How do you get a small helical protein to grip a surface where aromatic rings, polar side chains and bare backbone lie side by side? Covering the rings shields them from water, but every polar group covered along the way needs a new partner. That was the problem posed by our target, a bacterial Activator of Hsp90 ATPase homologue 1/2-like C-terminal domain-containing protein.

Here is the target: MFTNAIGAQVRRFEEREHEGVPARVVILERTYLAGMRDIWNAMTSPERLPRWFLPVSGELRQGGRYQLDGNAGGTITRCDPPRALDISWEFSGATSWVTVRLSPEGAGTLLVLEHIAPVGVMEAHWESFGPAATGTGWDLALMGLGLHLKDGRSVDQEEVERWSFSEPGRSFMRASTAAWAEVHIAAGEDRAVAQAMAQRTAAFYMGD

And here is the starting minibinder, 78 residues long: DRRLSDEEKAEAVYQLIIGYFALTPGGRYNPRVLDFLLKLFVDDPEDRKKVLALFMERIAKEDNPALKRFAKKYEESR

Co-folded model of the target and the binder:
């Protein structure tokens, strides 16, 4: 089991407007014992990003396009080093948005990530999996970032895949998806519905 | 309460895979997730083979490297 070095990761879910349309927002907050500029570099360097997340290519500047290998691409709509990054999150015509904010927090840095998904576009996915589909993915990414910031460690994609099938990885998936179910319930969803979504998401990540 | 055709089930599975890639950051996937998604729509194992074939045809029509890699990894995992 991976543990946050500063404390428990905070998870939130909100419904709000984004550019005039209703949106569902998955929010993750985590404090790292690392400098703000180091975290910024880890998130934006084509040399470092592959070590904890995914290889990235493109024009990595405000207004430029990025592409994560085998995943989303999009436009960098705001780049304000070392504090703020806004990107579109696009795959096969489906668009959502991601924002990252860094700020000082004690001896470390608070990272706040929001993934903003419009209501109505991927509704079958939402109805099946709820917020955990996105939330557990970012839980994993932020865990990888923490490991990288601590030791400069690189995380091999095949190693993570094998770990996800192992009992520690499965335990992580169940715990993370359950935490997102509780956040969803707190936001007003029926407990049985939210728990069923989370269980499907855990099965999805584990391949069950 | 209309029953879905095999083609409609394959399209539903395809849209769930799109949602997965669009809303599940990190590019992490277990390729056997396709078996899980097929079971959501299809109880009979023989019918799953038909829907799977249609899904693979749907992927083949699309010029998307991530989806082609997913399909290849799935076939290798069987």
């Amino acid at each position: 089991m991976f543990t946050n070095a500063i404390g428990a990761q905070v998870r939130r879910f909100e419904e709000r407007e984004h550019e005039g349309v209703p949106a569902r927002v998955v929010i993750l907050e985590r404090t790292y014992l690392a400098g703000m500029r180091d975290i910024w570099n880890a998130m934006t360097s084509p040399e470092r990003l592959p070590r904890w997340f995914l290889p990235v290519s493109g024009e990595l500047r405000q207004g430029g396009r990025y592409q994560l290998d085998g995943n989303a691409g999009g436009t960098i709509t705001r780049c304000d080093p070392p504090r703020a990054l806004d990107i579109s999150w696009e795959f096969s015509g489906a668009t959502s948005w991601v924002t990252v904010r860094l700020s000082p927090e004690g001896a470390g840095t608070l990272l706040v990530l929001e993934h903003i998904a419009p209501v109505g576009v991927m509704e079958a996915h939402w109805e099946s999996f709820g917020p955990a589909a996105t939330g557990t993915g970012w839980d994993l990414a932020l865990m990888g970032l923490g490991l990288h910031l601590k030791d400069g460690r690189s995380v091999d994609q095949e190693e993570v895949e094998r770990w996800s099938f192992s009992e520690p990885g499965r335990s992580f998936m169940r715990a993370s998806t359950a935490a997102w179910a509780e956040v969803h319930i707190a936001a007003g969803e029926d407990r049985a519905v939210a728990q069923a979504m989370a269980q499907r998401t855990a099965a999805f990540y584990m391949g069950d | 309460d209309r029953r879905l055709s095999d083609e409609e089930k394959a399209e539903a599975v395809y849209q769930l895979i799109i949602g997965y890639f669009a809303l599940t950051p990190g590019g992490r996937y277990n390729p056997r997730v396709l078996d899980f998604l097929l079971k959501l729509f299809v109880d009979d194992p023989e019918d799953r083979k038909k829907v799977l074939a249609l899904f693979m045809e749907r992927i083949a029509k699309e010029d998307n490297p991530a989806l082609k890699r997913f399909a290849k990894k799935y076939e290798e995992s069987r």

All the structures and binding outcomes were computed, and none was measured. Each mutant was made from, and compared with, the best design so far, which I'll call the parent sequence.

The first change was Arg69→Glu, in the binder's fourth helix. The predicted hold on the target was neither tighter nor looser. Arginine had formed a salt bridge with the target's Asp69, whereas glutamate found no steady partner. That bridge was apparently worth little, and Arg69 stayed.

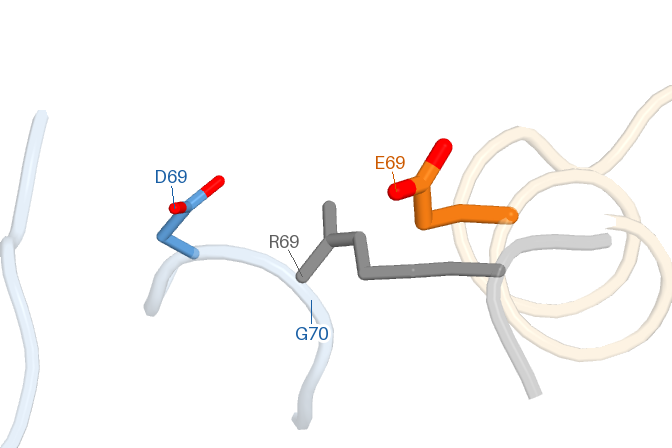
Arg69→Glu beside target Asp69 and Gly70, with the old side chain gray, the new one orange and target residues blue. The close-ups each come from a single predicted structure, whose polar contacts are dashed; only those that persist from model to model count as bonds in the text.

Adding Asn30→Ile, in the loop after the binder's first helix, was expected to make no real difference. Asparagine had touched target Phe165 and Gly207 and hydrogen-bonded to the backbone of Met206. Isoleucine only grazed Glu161 and Phe165, so the old contacts seemed dispensable. The parent sequence stood.

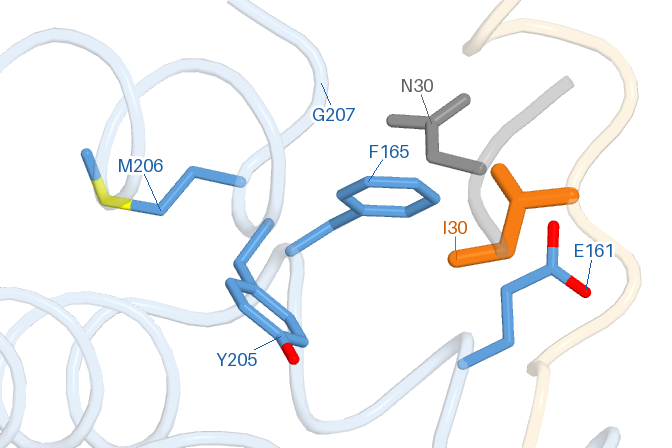
Asn30→Ile with target Glu161, Phe165, Met206 and Gly207.

The Leu23→Tyr mutant, modelled with the target, seemed no different as a binder. This first-helix residue still met target Met122 and His125 and kept its backbone hydrogen bond to Thr134. The ring also reached Ser96 and Ala117, to no evident benefit, and leucine remained.

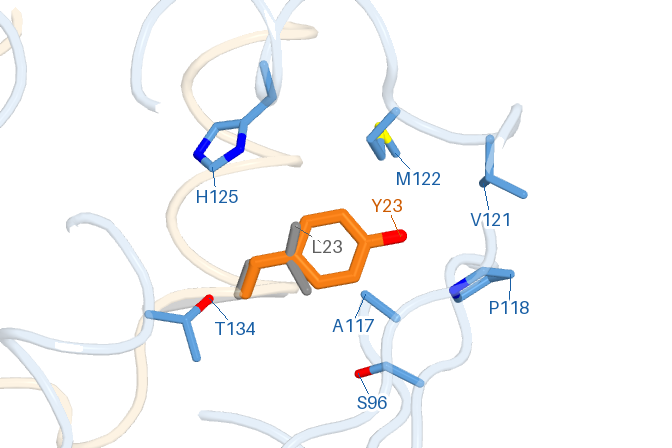
Leu23→Tyr among target Ser96, Ala117, Met122, His125 and Thr134.

In models of the complex, the Val33→Lys mutant bound more favorably than the parent sequence. Both side chains lay against the target's Phe204 from the second helix, lysine presumably using its hydrocarbon stem. Elsewhere, binder Pro25, Arg28 and Arg32 picked up target Phe53, Gln157 and Gly207, respectively, while Arg28 left target Val160 and Asn30 left Gly207. Perhaps the loop settled better, since the contact at position 33 did not itself explain the gain. Lys33 was carried forward.

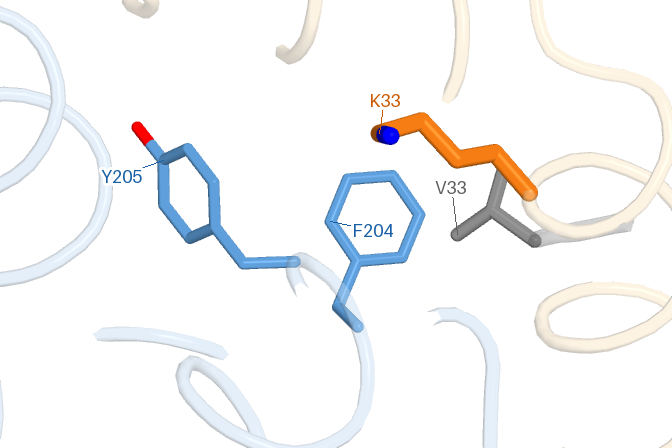
Val33→Lys beside target Phe204 and Tyr205.

With Phe36→Leu, one turn along that helix, the complex was predicted to be less tight. The phenyl ring had spanned target Arg200, Ala203, Phe204 and Asp208. Leucine kept the last two and touched Gly207, while binder Arg28 lost a hydrogen bond to target Gln157. A broad, flat ring probably covered this patch better than a branched chain, and Phe36 stayed.

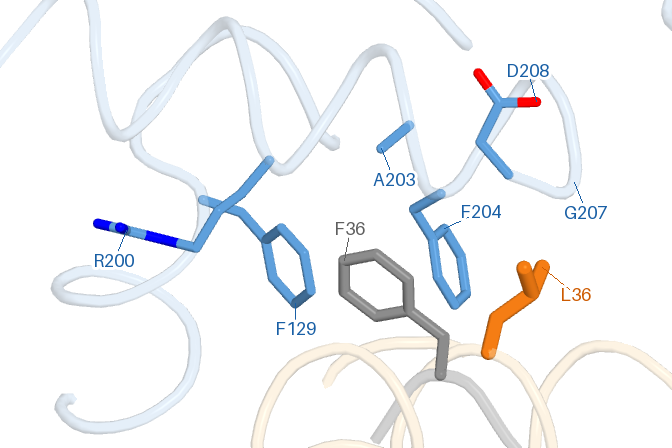
Phe36→Leu with target Arg200, Ala203, Phe204, Gly207 and Asp208.

The computed verdict on Gly19→Ala, in the first helix, was unchanged binding. Glycine had scarcely reached target Met122 and His125, and the new methyl rested against both. Alanine also generally suits a helix, but that wasn't enough to displace the parent sequence.

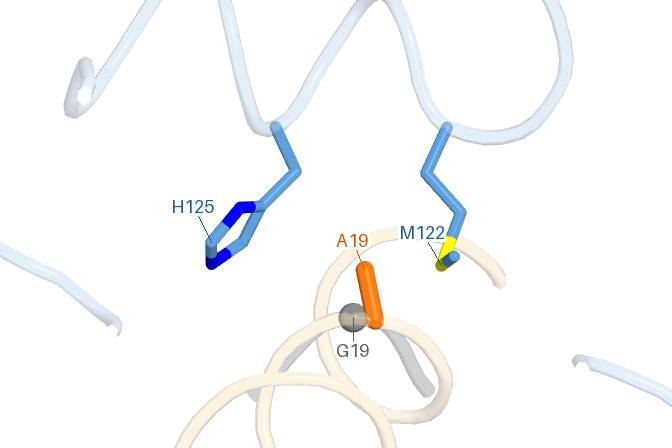
Gly19→Ala beside target Met122 and His125.

Next came Phe21→Tyr + Thr24→His + Gly26→Val + Arg28→Gln, across the first helix and its loop. The predicted hold was looser. Tyr21 kept target Phe91 and added Asn71, and His24 hydrogen-bonded to target His125, Tyr205 and the Ala133 backbone. Val26 made only glancing contacts, and Gln28 lacked arginine's hydrogen bond to target Gln157. Burying polar groups or replacing a flexible glycine may have cost more than the new bonds repaid, but no single change could be blamed. None was kept.

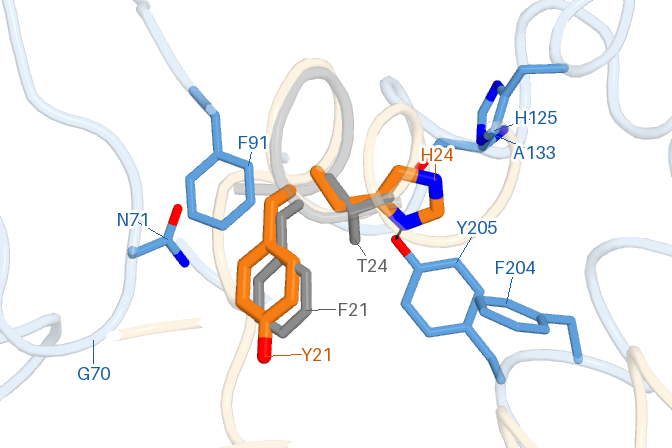
Thr24→His + Phe21→Tyr with target Asn71, Phe91, His125, Ala133 and Tyr205.

Adding Arg28→Val + Asn30→Gln + Phe36→Asp + Leu37→Phe was expected to weaken binding. In the loop, Val28 lost the hydrogen bond to target Gln157, and Gln30 stayed peripheral. In the second helix, Phe37 gained target Phe129, but Asp36 retained only Phe204. A small carboxylate was plausibly a poor substitute for the ring, as the leucine result would suggest. The set was dropped.

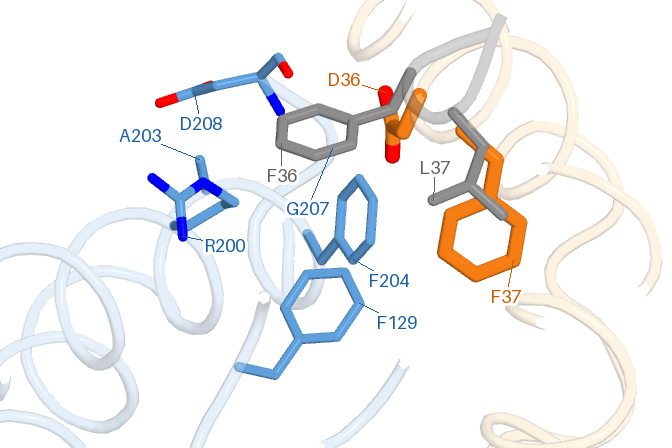
Phe36→Asp + Leu37→Phe with target Phe129, Arg200, Ala203, Phe204 and Asp208.

The Ala66→Ile mutant, modelled in the complex, was seemingly a stronger binder. From the fourth helix, both residues touched target Gly70 and Phe91, and the larger one probably covered them more fully. Binder Lys33 also gained a hydrogen bond to the backbone of target Phe204, although the Arg69 salt bridge and the Arg28 hydrogen bond disappeared. Ile66 joined the parent sequence.

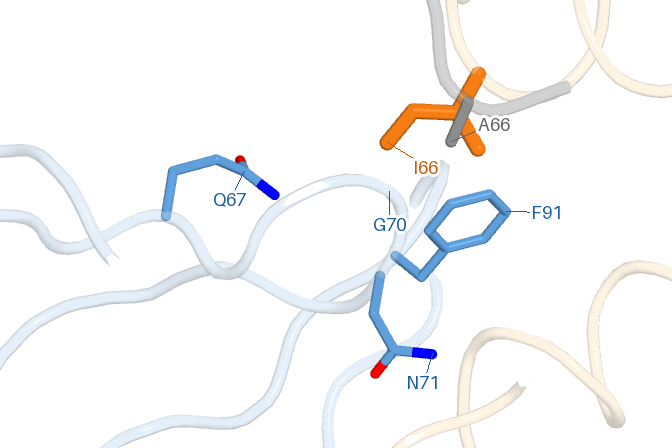
Ala66→Ile with target Gln67, Gly70, Asn71 and Phe91.

In the calculations, Leu16→Phe + Gly19→Ala + Gly27→Ala + Leu40→Tyr bound more favorably than the parent sequence. In the first helix, Phe16 kept target Ala124 and His125 and extended to Ser128 and Phe129, while Ala19 met Met122 and His125. The loop's Ala27 made a backbone hydrogen bond to target Asn71. From the second helix, Tyr40 kept leucine's contact with target Arg200 and hydrogen-bonded to Ser128. Ala19 had been neutral alone in an earlier parent sequence, which hinted that its companions mattered, but I can't divide the credit. All four went forward.

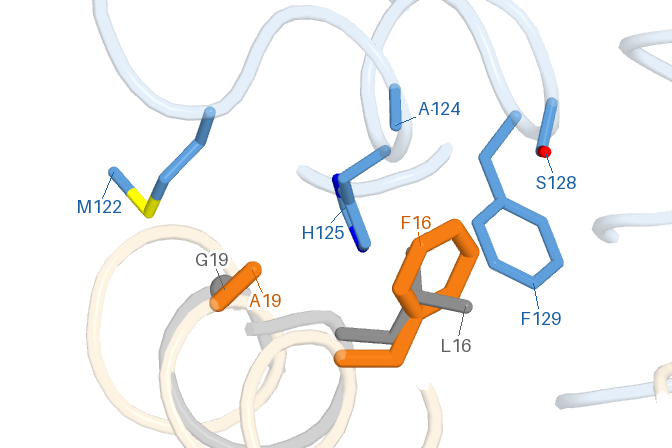
Leu16→Phe + Gly19→Ala with target Met122, Ala124, His125, Ser128 and Phe129.

The complex with Phe16→Gln + Phe21→Leu + Ala22→Ser + Phe36→Val was predicted to be far less tight. Gln16 hydrogen-bonded to target His125 but gave up the ring's other neighbors, and Val36 lost target Phe129, Arg200 and Ala203. Leu21 and Ser22 kept their predecessors' partners, while binder Tyr40 came away from target Ser128. Removing three rings at once likely stripped away too much packing surface, and the mutant was discarded.

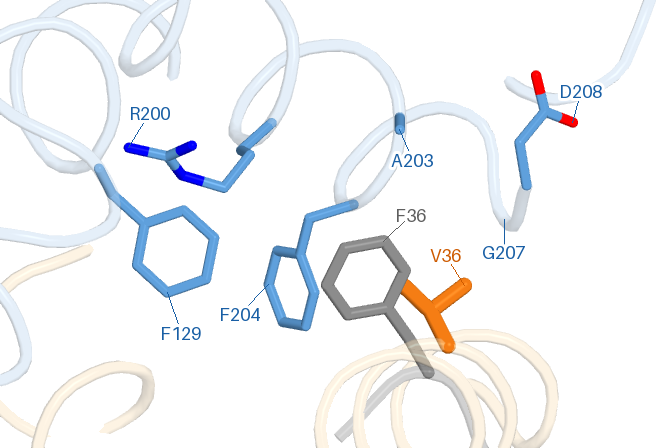
Phe36→Val with target Phe129, Arg200, Ala203, Phe204 and Asp208.

The modelled verdict on Phe16→Leu + Arg28→Leu + Phe36→Gln + Leu67→Val was greatly reduced binding. Leu16 fell short of target Ser128 and Phe129, Leu28 only brushed Gln157, and Val67, in the fourth helix, still met Phe91. Gln36 hydrogen-bonded to the target backbone at Ala203 and Asp208 but lost Phe129 and Arg200. The new bonds apparently couldn't offset the combined losses, so the parent sequence stood.

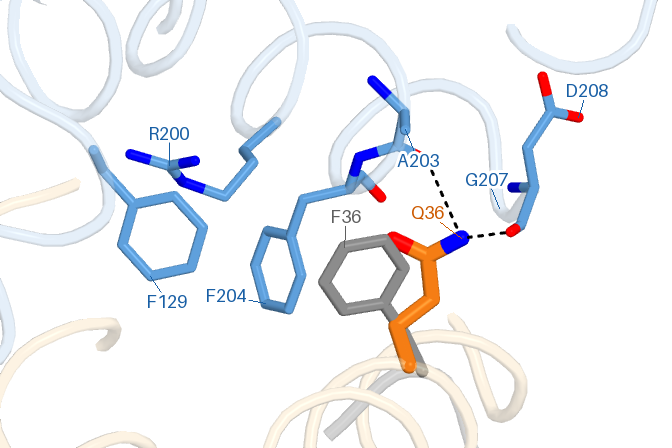
Phe36→Gln with target Phe129, Arg200, Ala203, Phe204 and Asp208.

The next change was Ile59→Val, in the third helix. The computed hold was about the same. Neither residue had a lasting contact with the target, so there was presumably little to lose. Ile59 stayed.

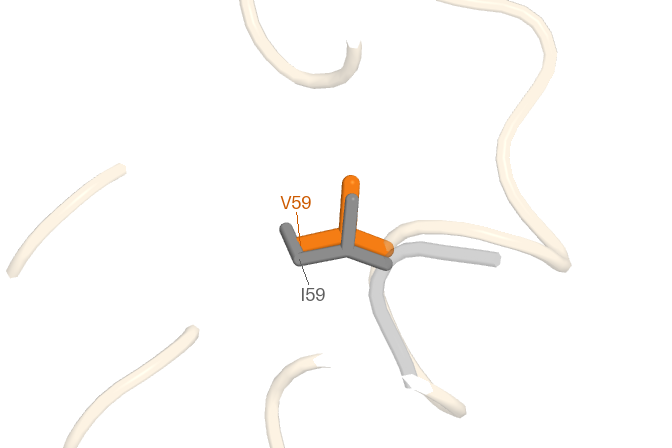
Ile59→Val, with no target residue near enough to be drawn.

Adding Thr24→Ile, in the loop, was predicted to tighten binding. Threonine had touched target Tyr205 and hydrogen-bonded to the Ala133 backbone. Isoleucine gave up that bond and nestled against Ala133, Phe204 and Tyr205, while binder Arg28 gained a hydrogen bond to the backbone of target Phe53. This aromatic corner seemed to prefer hydrocarbon, a reading that also fitted the earlier mutant containing His24. Ile24 was kept.

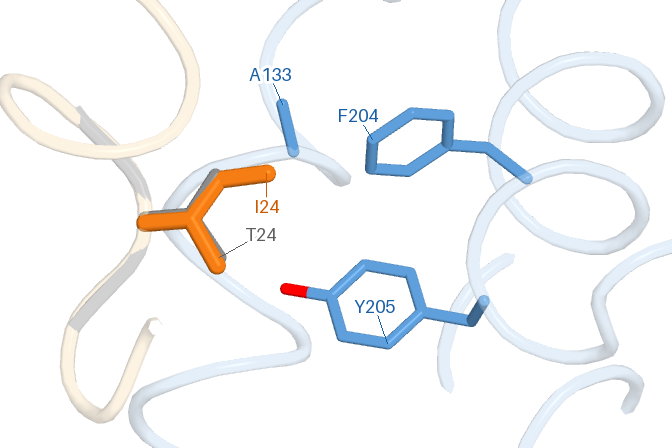
Thr24→Ile with target Ala133, Phe204 and Tyr205.

The Phe16→Pro + Phe21→Val + Ala27→Leu + Leu37→Thr mutant, once modelled, seemed a far weaker binder. The old residues had engaged the target's helix around His125, along with Phe91, Asn71 and Phe204. The mutant couldn't be placed reliably, so there were no new contacts to interpret. Proline may have disrupted the first helix, but that is only a guess. Nothing was retained.

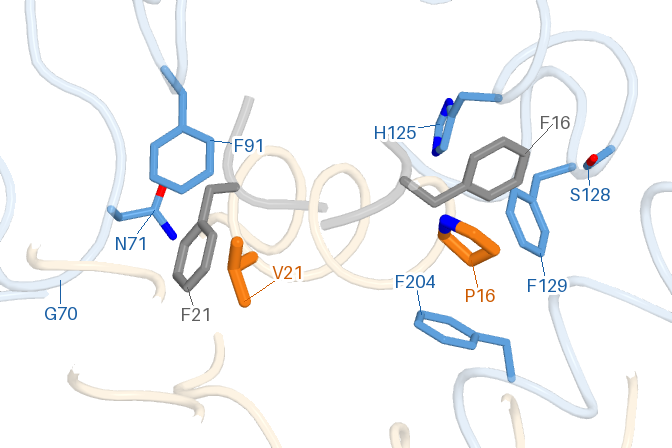
Phe16→Pro + Phe21→Val with target Asn71, Phe91, His125, Ser128 and Phe129.

In models of the complex, Phe21→Asn + Ala27→His + Arg28→Ser + Phe36→Ile bound far less favorably than the parent sequence. Asn21 still touched target Phe91, but His27 lost the backbone bond to target Asn71, and Ser28 lost arginine's bonds to Phe53 and Gln157. Ile36 reached only target Phe204. The loop and second helix had probably loosened together, and these changes were left behind.

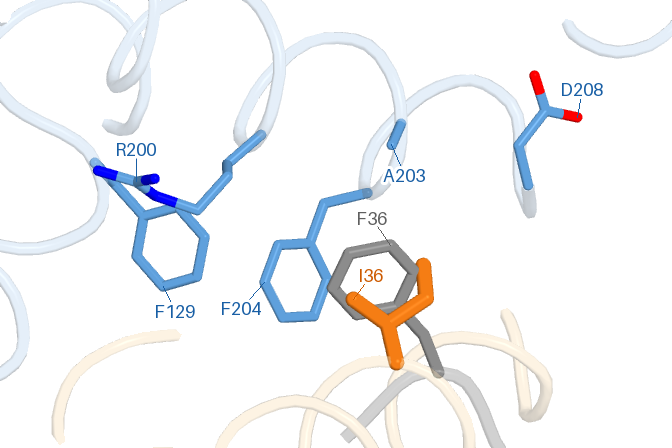
Phe36→Ile with target Phe129, Arg200, Ala203, Phe204 and Asp208.

The best design therefore carried Leu16→Phe + Gly19→Ala + Thr24→Ile + Gly27→Ala + Val33→Lys + Leu40→Tyr + Ala66→Ile. It was predicted to bind far better than the start, with a confidently modelled interface.

Here is its sequence: DRRLSDEEKAEAVYQFIIAYFALIPGARYNPRKLDFLLKYFVDDPEDRKKVLALFMERIAKEDNPILKRFAKKYEESR

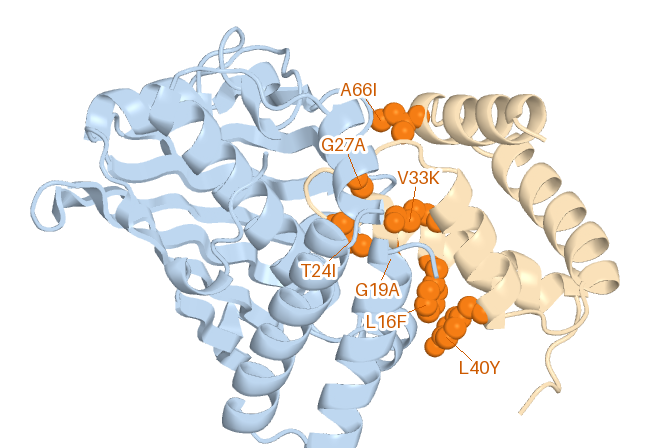
The whole final complex, with the target pale blue, the binder pale orange and side chains that differ from the start as orange spheres.

So what did this target want? The predictions favored broad aromatic side chains against its helices: binder Phe16 over His125 and Phe129, Tyr40 at Ser128, and Phe36 across Phe129, Ala203 and Phe204. Of these, only Phe36 was tested alone. They also favored branched hydrocarbon at binder position 24, against target Phe204 and Tyr205, and at 66, which joined binder Ile18, Phe21 and Leu67 around target Phe91. Lysine suited position 33, where it could lie on target Phe204 and reach the backbone.

In the favored model, the binder's backbone at 22, 23 and 27 hydrogen-bonded to target Trp89, Thr134 and Asn71. Binder Pro25 rested against target Phe53 and Trp138, and the long Arg28 reached Phe53 and Gln157. The single changes tried at binder positions 19, 23, 30, 59 and 69 mattered little.

What the predictions disfavored most consistently was giving up the ring at 36, since every mutant that did so fared worse. Combinations that replaced binder Phe16, Phe21 or Arg28 also lost ground, even when they brought new hydrogen bonds.